Designing a minibinder against the ADAM15 protease domain

The target is the peptidase M12B domain of human disintegrin and metalloproteinase domain-containing protein 15 (ADAM15). The site takes in the cleft around its zinc-binding motif, a strand along that cleft, and a neighbouring helix and loops.

Target sequence: KTVELVIVADHSEAQKYRDFQHLLNRTLEVALLLDTFFRPLNVRVALVGLEAWTQRDLVEISPNPAVTLENFLHWRRAHLLPRLPHDSAQLVTGTSFSGPTVGMAIQNSICSPDFSGGVNMDHSTSILGVASSIAHELGHSLGLDHDLPGNSCPCPGPAPAKTCIMEASTDFLPGLNFSNCSRRALEKALLDGMGSCLFERL

Starting binder, 76 residues: MKHLKVKAINFIRLMFLRAVEAYQKGDLEKFAELLDRALEASSSDEKHRKLAKQFIKEFLENGGNGLDVIKEAKIN

The two are predicted to dock like this:
């Protein structure tokens, strides 16, 4: 199963980079991390496009993440999907959402022309921050719920990496692994026929 | 650092809420645009079509006030 992913950088995010090539290099590193994160779930992630809004934002970017997500998904359906086939689109914004929020996505949305995507705030100088955020939002699109704090879904790996990607809230350290709960949830969803577009190849 | 998720039906409730907010501000062009988006997003699933029908009924009966269909939008 392969998620064909487009990453979209809004104007404020694109302005952080000297030119398109530097943004592309960063985005390829994020894509490599995403593919690494999802491999234990038997899902590959392939970057099939980078869209950068270098002149101006093509939609209104709001501190309210739900408004940004609606505007982005409308643009995606109307203007991106017709010219660039893909399974999910993830916006990275250089602006801040209100409060502690760093990302948002619609549950079980993968393959939907209306809903398959997420929005992510570039909140950290570490590439792991934005990569973990995108993995989290893509996880929601694939049907993954938040892991419960503490003990229902223990995170695999050594002690410093105790936080899993699907935890709802994280401190400074991003989640880098999927829990066994996430793995089982994805396996059941795919067996039940969710995500049919991930099995189609040109 | 907090991540939000929303079920599709609740996201559609938020789309209708945004349309109502534009209506309440008197921005009828924006209301029409946002309503069209919400109706289009509702069209492919029976539960979503039922929500859209309920929205239309309540809006015609109450205008932009007291709409039960948009009260229960949940974001986690």
């Amino acid at each position: 199963k392969t998620v064909e992913l487009v990453i979209v950088a809004d104007h404020s995010e694109a302005q952080k980079y000297r030119d398109f090539q530097h943004l592309l290099n960063r985005t390829l590193e994020v894509a490599l991390l995403l593919d690494t994160f999802f491999r234990p779930l038997n899902v590959r992630v392939a970057l099939v496009g980078l869209e950068a809004w270098t002149q101006r934002d093509l939609v209104e970017i709001s501190p309210n993440p739900a408004v940004t997500l609606e505007n982005f998904l409308h643009w995606r359906r109307a203007h991106l999907l017709p010219r660039l086939p893909h399974d999910s689109a993830q916006l990275v914004t250089g602006t801040s959402f209100s409060g502690p929020t760093v990302g948002m996505a619609i549950q079980n949305s993968i393959c939907s022309p209306d809903f398959s995507g997420g929005v992510n705030m570039d909140h950290s100088t570490s590439i792991l921050g934005v990569a973990s955020s995108i993995a989290h939002e893509l996880g929601h699109s694939l049907g993954l719920d938040h892991d419960l704090p503490g003990n229902s879904c223990p995170c695999p790996g050594p002690a410093p990496a105790k936080t899993c990607i699907m935890e709802a809230s994280t401190d400074f350290l991003p989640g880098l692994n999927f829990s066994n709960c996430s793995r089982r949830a994805l396996e059941k969803a795919l067996l039940d026929g969710m995500g049919s577009c991930l099995f189609e190849r040109l | 650092m907090k991540h939000l998720k929303v079920k599709a039906i609740n996201f559609i409730r938020l789309m209708f809420l945004r349309a109502v907010e534009a209506y309440q501000k008197g921005d009828l062009e924006k209301f029409a645009e946002l309503l069209d988006r919400a109706l289009e997003a509702s069209s492919s699933d029976e539960k979503h079509r039922k929500l859209a029908k309920q929205f239309i009924k309540e809006f015609l009966e109450n205008g932009g006030n007291g709409l039960d269909v948009i009260k229960e939008a949940k974001i986690n």

All structures and binding outcomes here are computed predictions, not measurements.

The binder begins with a strand that pairs with the target's strand and continues into a helical body. Each variant is made from, and compared with, the parent, meaning the best design so far.

1. What is the likely effect of L34F? Prediction: likely a large loss in binding. Binder Leu34, in helix 2, only grazes target Glu70, yet with Phe34 the binder has no reliable placement. The larger, rigid ring may disturb packing between the binder's own helices.

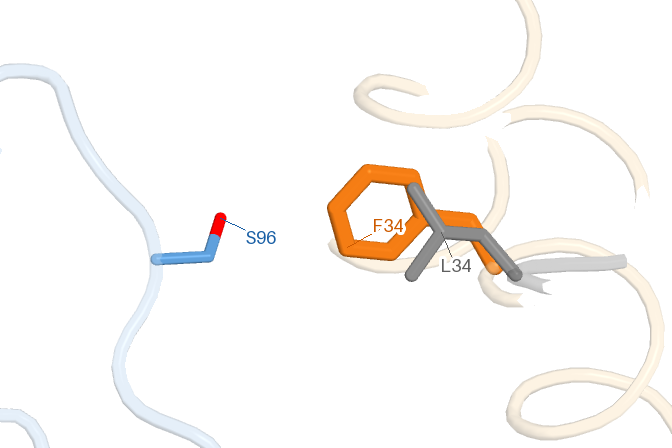
L34F near target Ser96, with the old side chain gray, the new one orange and target residues blue. These views use one predicted model apiece and draw its polar contacts as dashes; the text counts only contacts that most of the models share.

2. Does K25A+G66P cost anything in binding? Prediction: yes, a great deal. Binder Lys25 in helix 1 and Gly66 in a loop have no lasting contact with the target, but the variant no longer docks convincingly. The contacts do not explain this, and neither mutation can be blamed alone.

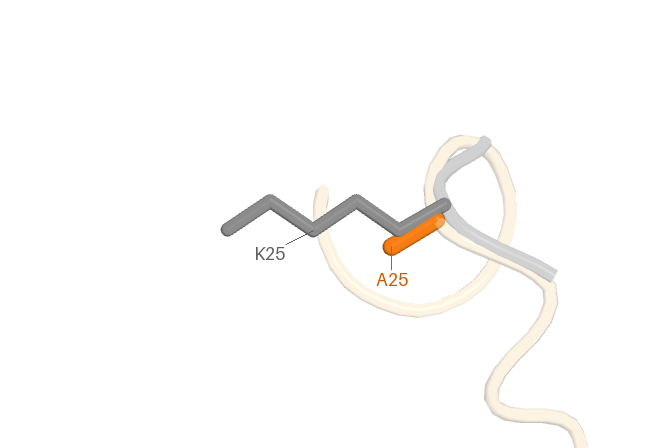
Close-up of K25A on the binder.

3. If D45I+V69T were built, would it beat the parent? Prediction: probably not; it falls far short. Neither the binder's loop residue Asp45 nor its helix 4 residue Val69 holds the target, and the variant's position is uncertain. Making a loop greasier and a helix more polar may unsettle the fold.

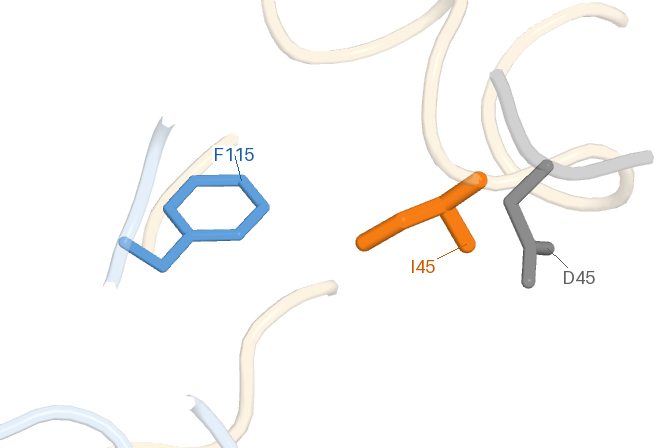
D45I, shown with target Phe115.

4. Before ordering M1I+E40D, should we expect better or worse binding? Prediction: much worse. In the parent, binder Met1 lies against target Val102 and His123, while Glu40 in helix 2 forms a salt bridge with target Arg77. No dependable complex emerges for the variant. Branched isoleucine may fit poorly, or the shorter aspartate may struggle to reach the arginine.

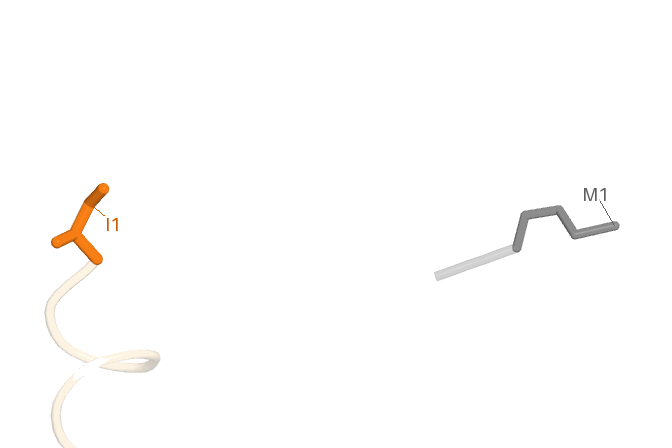
Close-up of M1I on the binder.

5. What is the call on K5N+A8T+E40D: keep, cut or indifferent? Prediction: cut; binding worsens sharply. Binder Lys5, on the strand, touches target His140 and pairs with target Asp145, and Ala8 in helix 1 rests on target Phe115. With binder Glu40 also shortened, charge pairing is at risk on both sides of the site. That could explain the lack of a settled complex, though no mutation is isolated.

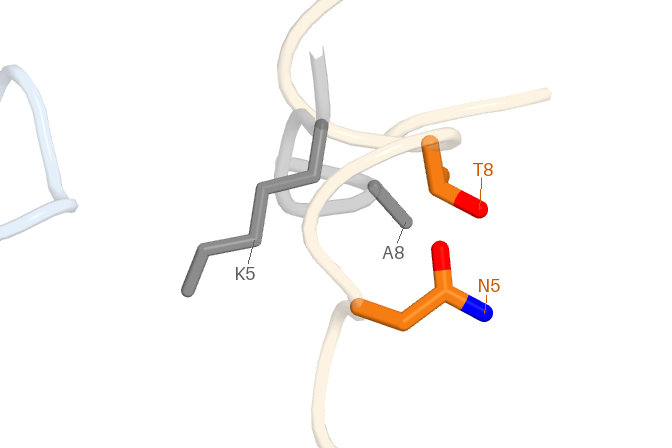
Close-up of K5N+A8T on the binder.

6. What does A41M do to target engagement? Prediction: probably weakens it. Binder Met41 in helix 2 meets target Phe115, as alanine does, and binder Lys5 gains contact with target His146. However, binder Arg18 loses its salt bridge to target Glu70 and its hydrogen bond to target Asn71. The extra bulk may nudge the helices out of position.

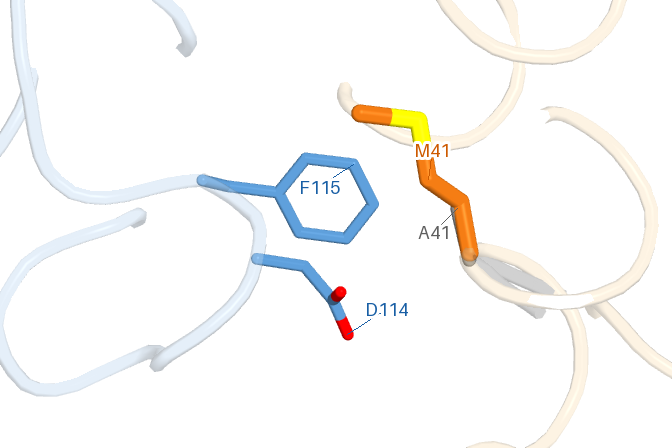
A41M, shown with target Asp114 and Phe115.

7. What is the likely effect of K5Y+E40K? Prediction: likely a large loss in binding. The mutations remove the binder's salt-bridge partners for target Asp145 and Arg77, and the docking becomes unreliable. Repulsion between binder Lys40 and target Arg77 is a plausible cause, although this pair alone cannot establish it.

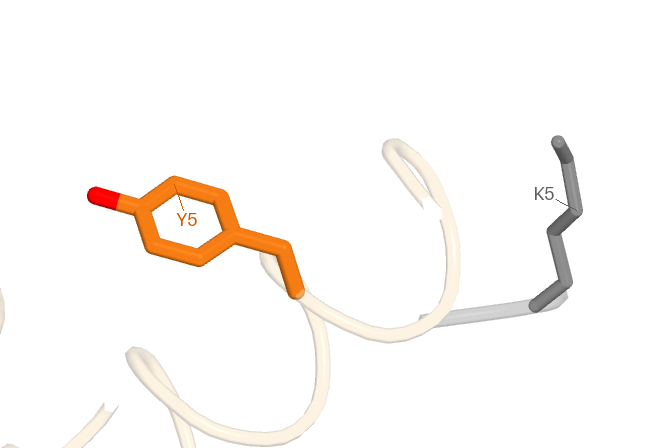
Close-up of K5Y on the binder.

8. Does L4E+M15Y+A41E cost any binding? Prediction: yes, heavily. In the parent, binder Leu4 on the strand nestles against target Thr101 and Met104, binder Met15 in helix 1 against target Glu70, and binder Ala41 against target Phe115. The variant finds no clear placement. Burying glutamates at largely nonpolar contacts is probably costly, and the tyrosine may add crowding.

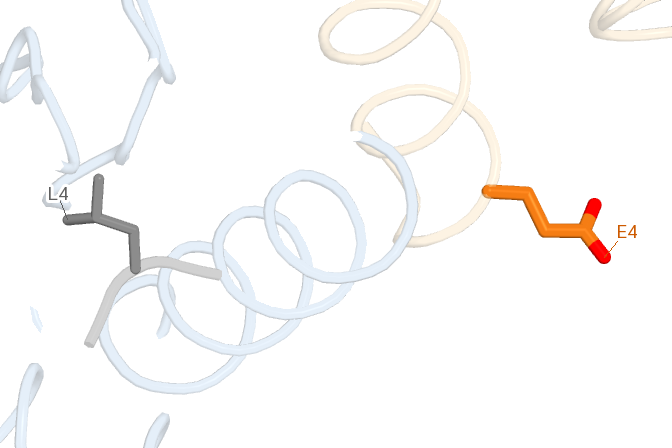
Close-up of L4E on the binder.

9. If K2Q+H3L were built, would it beat the parent? Prediction: probably not; it falls short. On the binder's strand, Gln2 preserves the backbone hydrogen bonds to target Pro100 and Val102. Binder Leu3 still sits against target Val102, Ser133 and His136, but cannot make histidine's hydrogen bond to target Glu137. That lost bond is the likeliest explanation, despite some added packing nearby, though the mutations are not tested separately.

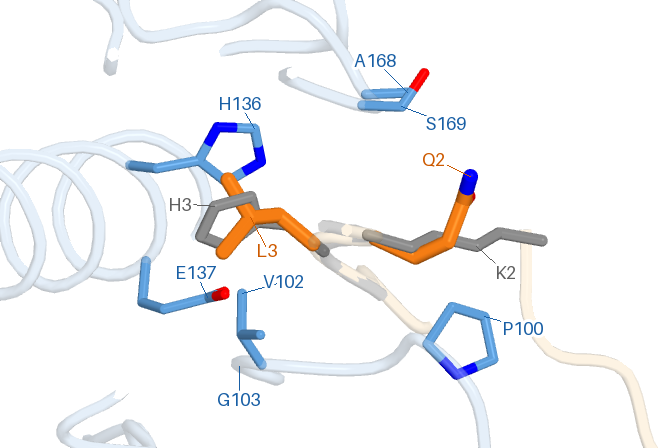
K2Q+H3L, shown with target residues including Pro100, Val102, His136 and Glu137.

10. Before ordering A8Q+F11A, should we expect better or worse binding? Prediction: far worse. Binder Phe11 in helix 1 fills a patch formed by target Leu69, Glu70, Ile106 and Phe115. Alanine removes that ring, while binder Gln8 brings a longer polar group to the patch's edge. Either could explain why no convincing complex remains.

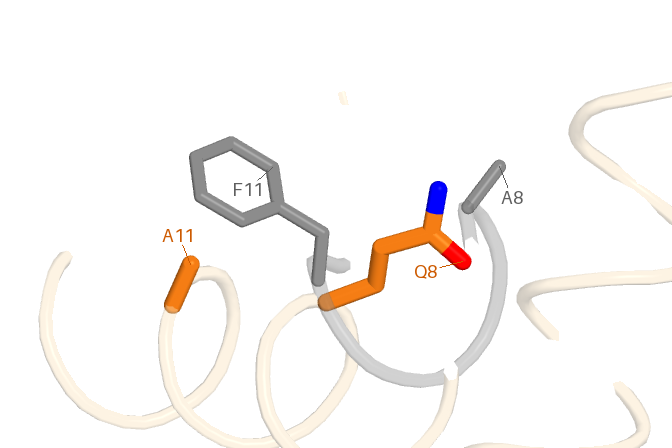
Close-up of A8Q+F11A on the binder.

11. What is the call on A8P+L67S: keep, cut or indifferent? Prediction: keep; binding improves. Binder Pro8 retains alanine's contact with target Phe115 and also reaches target Ile106, while binder Lys5 gains packing against target Gln107. Binder position 67, in a loop, stays off the interface. Proline often suits the start of a helix and may fill this nonpolar spot better, but Ser67 could also contribute. This variant becomes the parent.

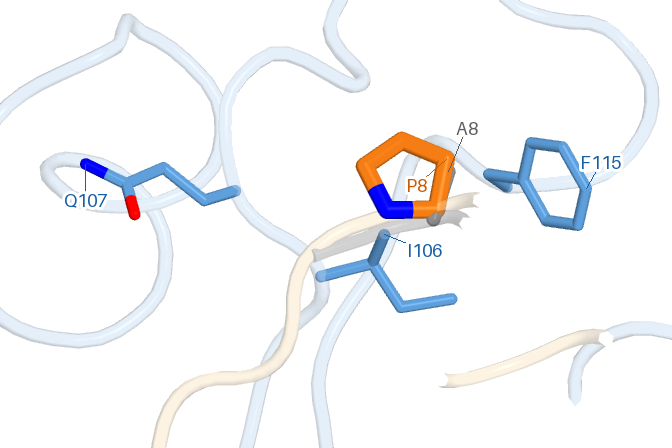
A8P, shown with target Ile106, Gln107 and Phe115.

12. What does N10D do to target engagement? Prediction: probably strengthens it. Binder position 10 in helix 1 makes no persistent target contact before or after, so the contacts offer no explanation. Aspartate near a helix's amino end can stabilize it, which may apply here. N10D is carried forward.

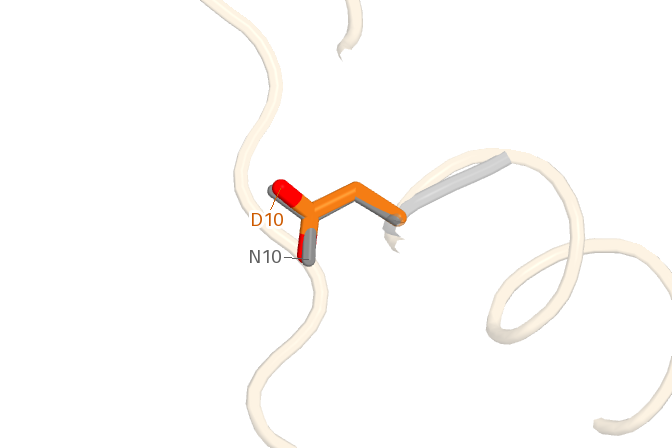
Close-up of N10D on the binder.

13. What is the likely effect of Q54K+G66P+D68E? Prediction: likely no real change. These binder positions, in helix 3, a loop and helix 4, all remain clear of the target. Elsewhere, binder Met1 picks up target Phe172, while binder Glu40 loses its salt bridge to target Arg77. That bridge thus seems dispensable here, and G66P, also present in variant 2, is tolerated in this setting. The parent stays.

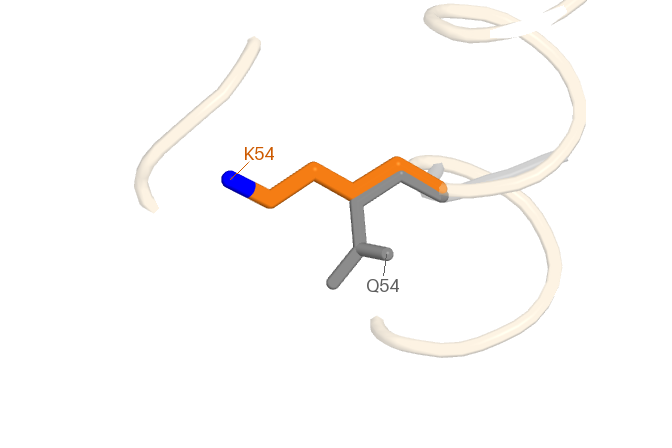
Close-up of Q54K on the binder.

14. Does I12L cost anything in binding? Prediction: no cost; binding holds. Either side chain at this position in the binder's helix 1 leans on target Phe115, suggesting that the exact branching matters little. The parent keeps Ile12.

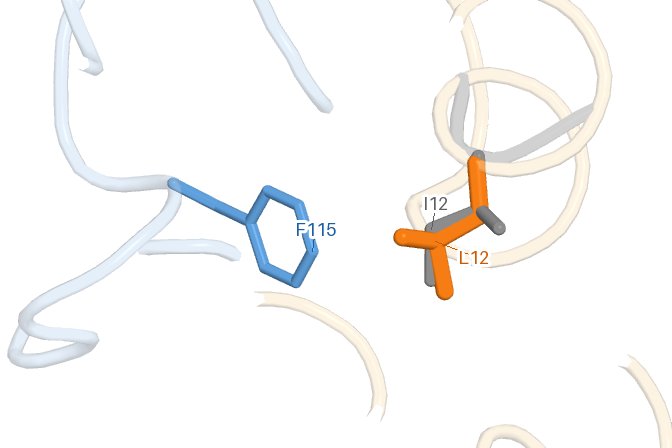
I12L, shown with target Phe115.

15. If K5Y+L17A+Q54E were built, would it beat the parent? Prediction: most likely yes, slightly. Binder Tyr5 trades the salt bridge with target Asp145 for a hydrogen bond, still lies against target Gln107 and His140, and adds target His146. Lysine's hydrogen bond to Gln107 disappears, as does contact between binder Ile75 and target Met104. Binder positions 17 and 54, in helices 1 and 3, make no lasting target contact. The ring may suit the histidines, but the gain belongs to all three mutations together, and all are carried forward. Tolerance of tyrosine here also points toward E40K as the trouble in variant 7.

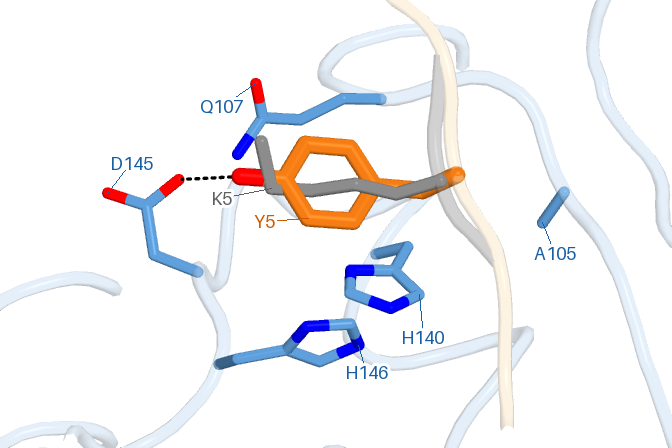
K5Y, shown with target Gln107, His140, Asp145 and His146.

16. Before ordering Y5K+N76E, should we expect better or worse binding? Prediction: neither; it is about the same. Binder Lys5 regains its salt bridge to target Asp145 and hydrogen bond to target Gln107, and binder Ile75 returns to target Met104. At the binder's tail, Asn76 only brushes target His146, whereas Glu76 puts a negative charge near Asp145. These effects may cancel, or each may be small. The parent stays.

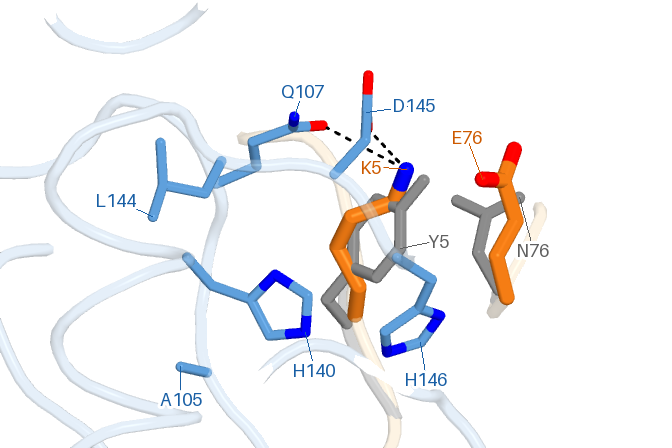
Y5K+N76E, shown with target Gln107, His140, Asp145 and His146.

The best design overall is variant 15, which carries K5Y+A8P+N10D+L17A+Q54E+L67S. Its interface is modelled with confidence, and it is predicted to bind far better than the starting binder.

Final sequence: MKHLYVKPIDFIRLMFARAVEAYQKGDLEKFAELLDRALEASSSDEKHRKLAKEFIKEFLENGGNGSDVIKEAKIN

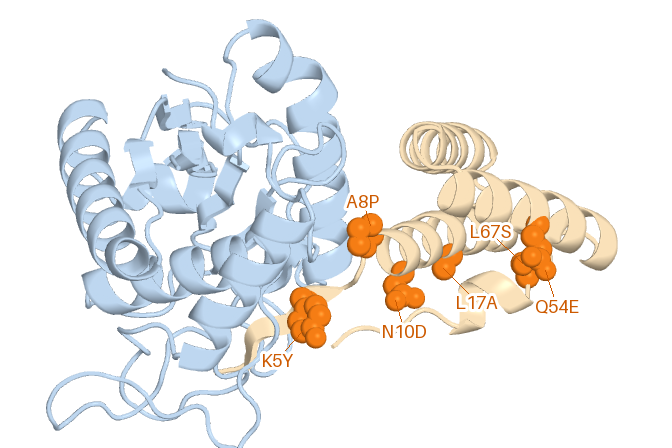
The final complex, with the target pale blue, the binder pale orange and side chains that differ from the start as orange spheres.

Along the cleft, the predictions favor a binder strand whose backbone pairs with the target between Pro100 and Gln107. On the binder, they favor nonpolar Met1, Leu4 and Val6, with His3 hydrogen bonding to target Glu137. Binder position 5 accepts tyrosine or lysine, both able to lie against target His140 and bond with target Asp145.

Around target Ile106 and Phe115, they favor a nonpolar binder surface: compact Pro8, aromatic Phe11, isoleucine or leucine at 12, and small Ala41. Beside it, binder Arg18 and Arg37 pair with target Glu70 and Asn71, and binder Glu40 faces target Arg77. Binder Asp10 is favored without any lasting target contact.

The predictions disfavor extra bulk at binder positions 34 and 41. Less certainly, since these mutations come in combinations, they disfavor acids at 4 and 41, aspartate or lysine at 40, and the loss of His3 or Phe11.